Substitutions in a nanobody directed at a YbaK domain protein

The target is a YbaK/aminoacyl-tRNA synthetase-associated domain-containing protein from Bacteroidota.

Target sequence: MHPNVYKVLHDNNIPYQEIRHDSFSFPIHSPVDFAKALNYELGRITKSVFLRSKQKDKYVMAVCSMGKKLDFGGLAALAGVAKLEVAEKQELADKIGYPVNGVCSIGLSPDIQVFIDKPLAAFPTVLVGSGEAAVEIELSPAALIDISKANASAITLE

Starting nanobody, numbered sequentially along the chain: QVQLVESGGGSVQPGGSLRLSCVVSGYISLIDTVGWFRQVPGKGLEWVSGIDTDDGTTYYADSVKGRFTISQDNAKNTVYLQMNSLKPEDTAMYYCAAIDRFFSGGGIYEYWGKGTQVTVSS

All structures and binding effects described here are computed predictions, not experimental findings.

The first mutant combines Asp32Thr in the binder's CDR1 with Tyr109Ile in CDR3, and predicted binding deteriorates. It gives up a negative charge and an aromatic ring for two β-branched side chains. Neither it nor the starting design has a reliable modelled pose, so contacts cannot explain the result. The starting design remains the running best.

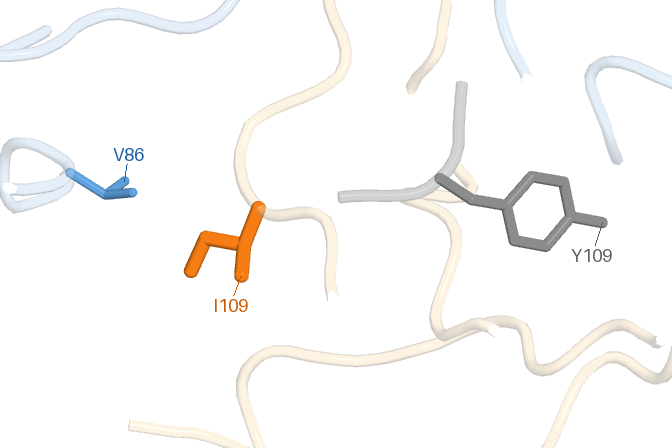
Tyr109Ile with target Val86, the old binder laid onto the new pose; in close-ups, old side chains are gray, new ones orange and target residues blue. Throughout, dashed lines are the polar contacts of just the one model drawn; the text goes by what most predictions agree on, which may be fewer bonds.

Bearing Phe102Trp and Gly105Trp, the binder is predicted to bind less strongly. Both add bulk to CDR3, and replacing glycine also restricts the backbone. The placement on the target stays uncertain, and the pair is dropped.

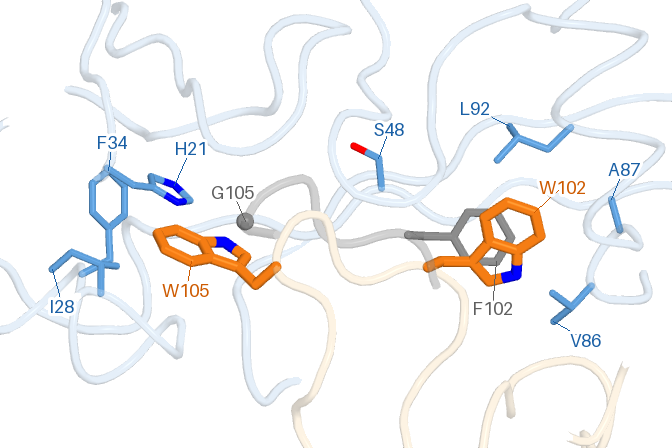
Phe102Trp and Gly105Trp with target His21, Ile28, Phe34, Ser48, Val86, Ala87 and Leu92.

The model suggests that Ser104Arg with Tyr109Asn leaves affinity lower than before. CDR3 gains a long, positively charged side chain and loses a ring, without finding a dependable pose. Neither substitution is kept.

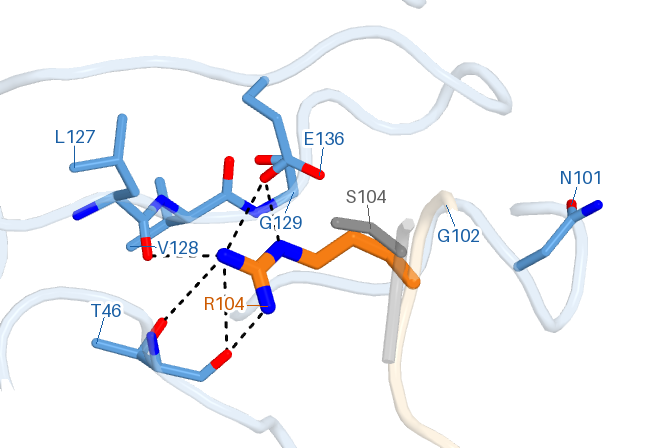
Ser104Arg with target residues including Thr46, Asn101 and Glu136.

Relative to the running best, Ile108Leu with Tyr109Ile makes a poorer predicted binder. The first only moves a branch point in a CDR3 side chain, while the second removes a ring. With no trustworthy pose, their effects cannot be told apart, and the mutant is set aside.

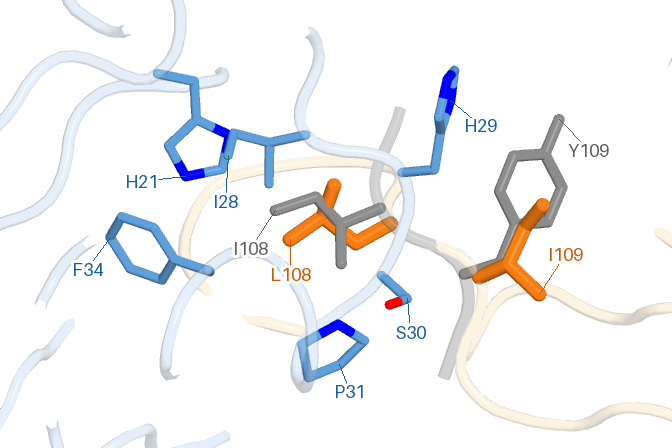
Ile108Leu and Tyr109Ile with target His21, Ile28, His29, Ser30, Pro31 and Phe34.

For Phe103Leu with Ser104Tyr, the binding outlook is likely negative. The pair effectively shifts an aromatic ring one place along CDR3. The model still cannot place the binder with confidence, and the starting design stands.

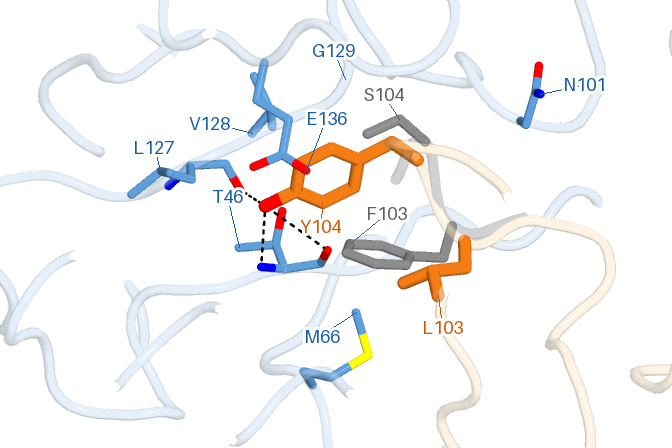
Phe103Leu and Ser104Tyr with target residues including Thr46, Met66, Asn101 and Glu136.

After Phe102Tyr and Tyr109Ile, predicted binding deteriorates. One CDR3 position gains a hydroxyl and the other loses its phenol ring, but the docking is too uncertain to interpret. The mutant is discarded.

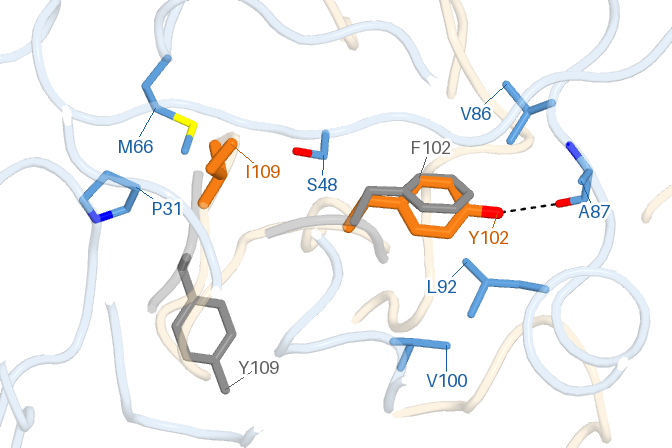
Phe102Tyr and Tyr109Ile with target residues including Pro31, Ser48, Val86 and Ala87.

With Tyr27Phe in CDR1 and Glu110Gln in CDR3, the binder is expected to hold the target less strongly. These remove a hydroxyl and a negative charge while largely preserving shape. No reliable contacts account for the decline, and neither is retained.

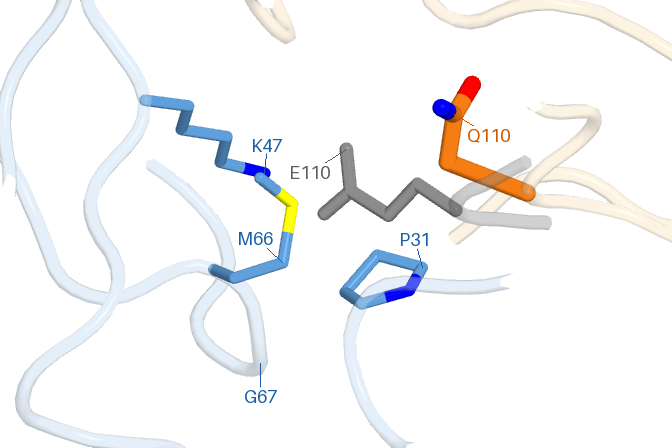
Glu110Gln with target Pro31, Lys47, Met66 and Gly67.

The model suggests that Tyr109Thr with Glu110Pro lowers affinity. Late in CDR3, a ring and a charge are lost, and proline removes a backbone hydrogen-bond donor. The pose remains unresolved and the running best unchanged.

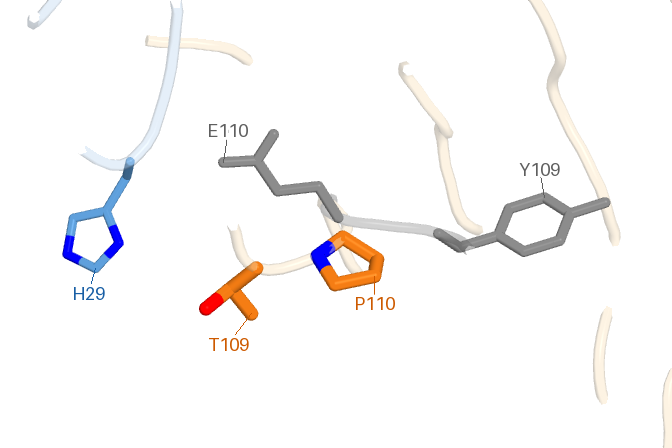
Tyr109Thr and Glu110Pro with target His29, the old binder laid onto the new pose.

Ile108Lys with Glu110Asp yields a poorer predicted binder than the running best. A hydrophobic CDR3 side chain becomes charged and a nearby acid becomes shorter. Again there is no credible pose to supply a reason, and both are dropped.

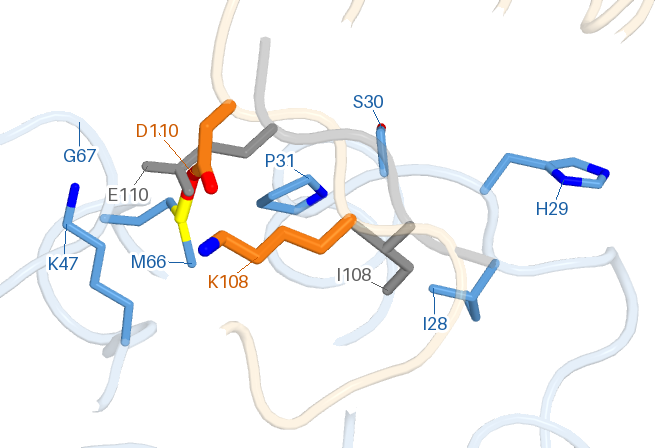
Ile108Lys and Glu110Asp with target residues including Ile28, His29, Pro31 and Lys47.

For Phe102Tyr with Ile108Leu, the predicted binding outlook is strongly positive, and a confident pose appears. The binder's Tyr102 rests against target Val49, Val86 and Leu92 and hydrogen-bonds to the backbone of Ala87. Tyrosine suits such a site, offering a ring for hydrophobic side chains and a hydroxyl for a polar partner. The binder's Leu108 lies against target His21, Ile28, His29, Ser30, Pro31 and Phe34, where its shape may fit better than isoleucine's.

Each substitution has already fared worse alongside Tyr109Ile, so either they need each other or losing Tyr109 masks their benefit. This mutant becomes the running best.

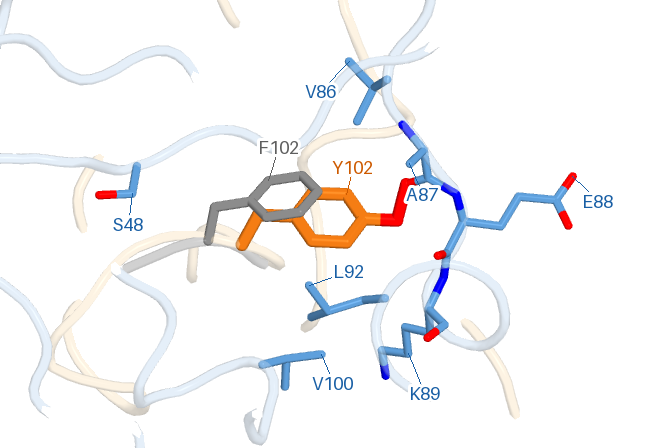
Phe102Tyr with target residues including Ser48, Val86, Ala87 and Leu92.

Following Asp32Tyr and Gly106Pro, predicted binding deteriorates sharply, and the pose becomes unreliable. In the running best, binder Asp32 forms a salt bridge with target Lys89, while binder Gly106 only grazes target His21 and Asn101. Tyrosine cannot supply the charge, and proline constrains the loop. Either could be responsible, and the pair is not carried forward.

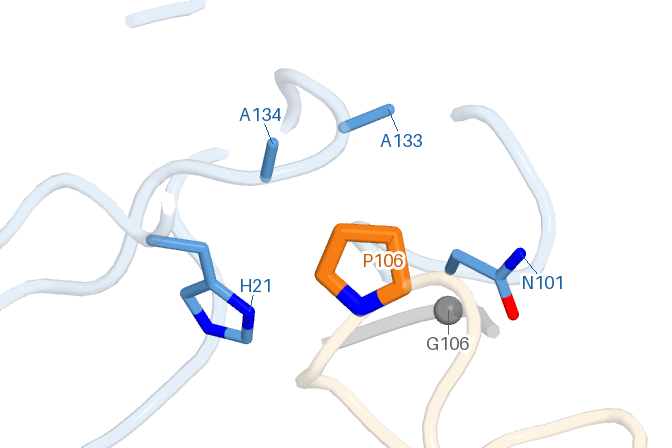
Gly106Pro with target His21, Asn101, Ala133 and Ala134.

Carrying Gly105Thr and Tyr109Asn, the binder is predicted to bind far less strongly and no longer docks convincingly. Beforehand, the backbone of binder Gly105 hydrogen-bonds to target His21, and binder Tyr109 pairs backbone to backbone with target His29. The new residues could in principle make the same bonds, so the damage may come through the shape of the loop. The running best stands.

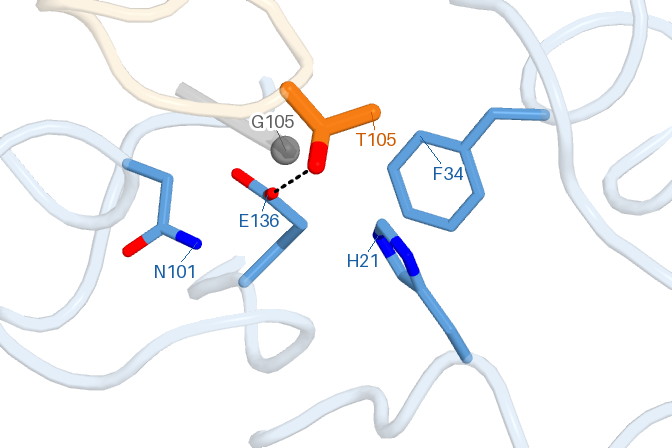
Gly105Thr with target His21, Phe34, Asn101 and Glu136.

The model suggests that Tyr27Trp with Gly105Leu leaves affinity lower than before. The ring at binder position 27 moves from target Phe72 to Lys69. Binder Leu105 touches target Pro31, Ile45, Met66 and Glu136, but the glycine's hydrogen bond to His21 is gone. Elsewhere, binder Asp52 gains a salt bridge with target Lys89, and binder Gln1 leaves target Leu70. The new contacts apparently fail to repay those lost, and the mutant is discarded.

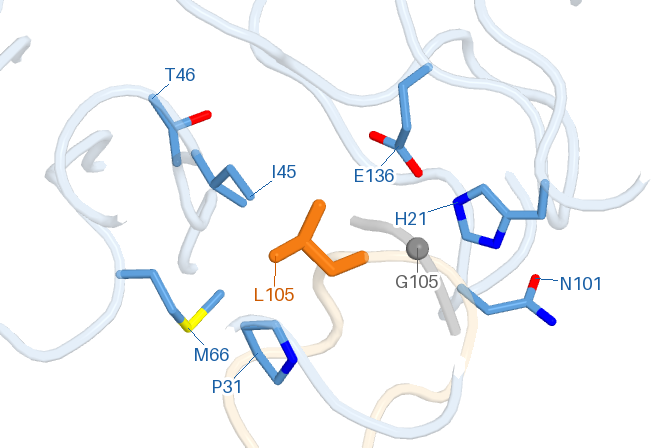
Gly105Leu with target residues including His21, Pro31, Ile45, Met66 and Glu136.

Relative to the running best, Tyr102Phe with Phe103Ala makes a roughly equivalent predicted binder. Binder Phe102 loses the hydrogen bond to target Ala87 and the contact with Leu92, but sits against Ser48, Val49, Phe50, Val86 and Val103 and pairs with the Ser48 backbone. At binder position 103, alanine keeps target Met66 but no longer reaches Lys47.

Binder Ser104 gains hydrogen bonds to target Thr46 and Glu136, while binder Gln1 and Leu108 lose touch with target Leu70 and His29, respectively. Gains and losses seem to cancel, suggesting that neither the hydroxyl at 102 nor the ring at 103 is indispensable. The running best keeps Tyr102 and Phe103.

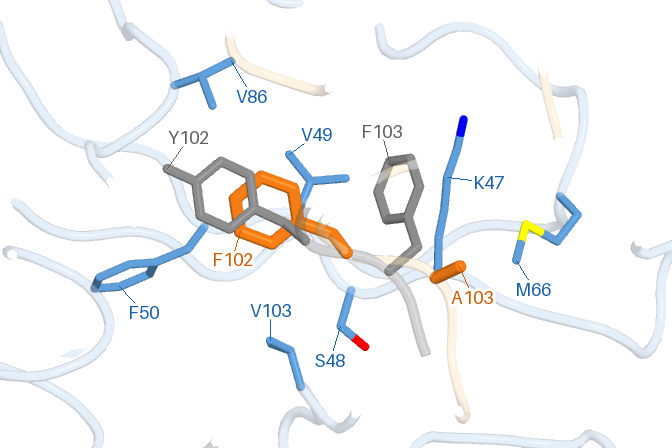
Tyr102Phe and Phe103Ala with target Lys47, Ser48, Val49, Phe50, Met66, Val86 and Val103.

For Ser29Leu with Gly106Pro, the computed binding outlook is strongly positive. In CDR1, Leu29 meets target Val86 as serine does, but offers it a larger hydrophobic surface. Binder Pro106 nestles against target Asn101 and Ala134, where glycine makes only glancing contact, and may also steady CDR3.

Binder Asp100 gains a salt bridge with target Lys47 and a backbone hydrogen bond to Asn101, and binder Asp32 now touches target Val100. In exchange, binder Ser104 loses a hydrogen bond to the target's Thr46 backbone, and binder Leu108 leaves target His21 and Pro31. Neither substitution can be credited alone, though proline's fit here points to Asp32Tyr as the likelier cause of the earlier loss. Both are carried into the new running best.

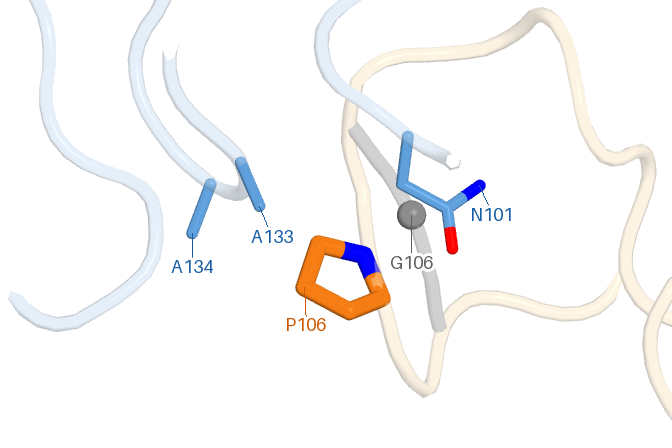
Gly106Pro with target Asn101, Ala133 and Ala134.

After Tyr102Arg and Tyr109Thr, predicted binding deteriorates greatly, and the model loses confidence in the pose. Binder Tyr102 has been lying among target Ser48, Val49, Phe50, Val86, Leu92 and Val103, with hydrogen bonds to the Ser48 and Ala87 backbones. This largely hydrophobic site is probably a poor home for arginine's charge. Replacing binder Tyr109 may also disturb its backbone pairing with target His29. Neither substitution is kept.

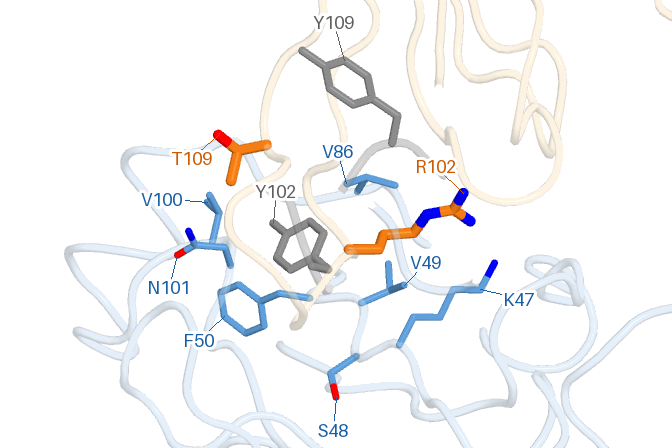
Tyr102Arg and Tyr109Thr with target residues including Lys47, Ser48, Val49, Phe50 and Val86.

The overall best design carries Ser29Leu, Phe102Tyr, Gly106Pro and Ile108Leu. It has a confidently modelled interface and is predicted to bind far better than the starting design.

Final sequence: QVQLVESGGGSVQPGGSLRLSCVVSGYILLIDTVGWFRQVPGKGLEWVSGIDTDDGTTYYADSVKGRFTISQDNAKNTVYLQMNSLKPEDTAMYYCAAIDRYFSGPGLYEYWGKGTQVTVSS

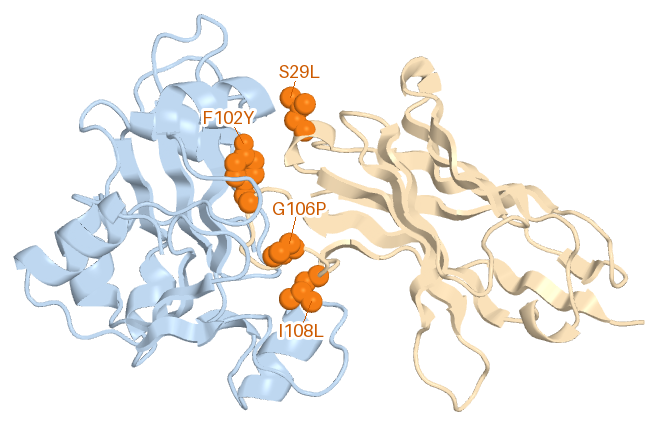
The whole final complex, with the target pale blue, the binder pale orange and side chains that differ from the start as orange spheres.

The predictions favor an interface carried mainly by CDR3. Binder position 102 suits tyrosine, or possibly phenylalanine, against target Val49, Phe50, Val86 and Val103. Leucine at 108 covers target Ile28, His29, Ser30 and Phe34, and proline at 106 fits beside target Asn101 and Ala134. Binder Phe103 contacts target Pro31, Phe34, Ile45 and Met66, although alanine was tolerated in an earlier background. From CDR1, Tyr27, Leu29 and Leu30 gather hydrophobic surface around target Val86.

Around this packing, the modelled interface pairs acids with the target's lysines: binder Asp100 and Glu110 with Lys47, and binder Asp54 with Lys89. Backbone hydrogen bonds join binder Arg101, Tyr102, Ser104 and Tyr109 to target Asn101, Ser48, Ala134 and His29, respectively, so loop shape probably matters alongside side-chain chemistry.

The predictions discourage positive charge at binder positions 102 and 108, and replacing Asp32, Gly105, Tyr109 or Glu110. Each warning rests on paired substitutions, so it is a caution about that position rather than an isolated effect.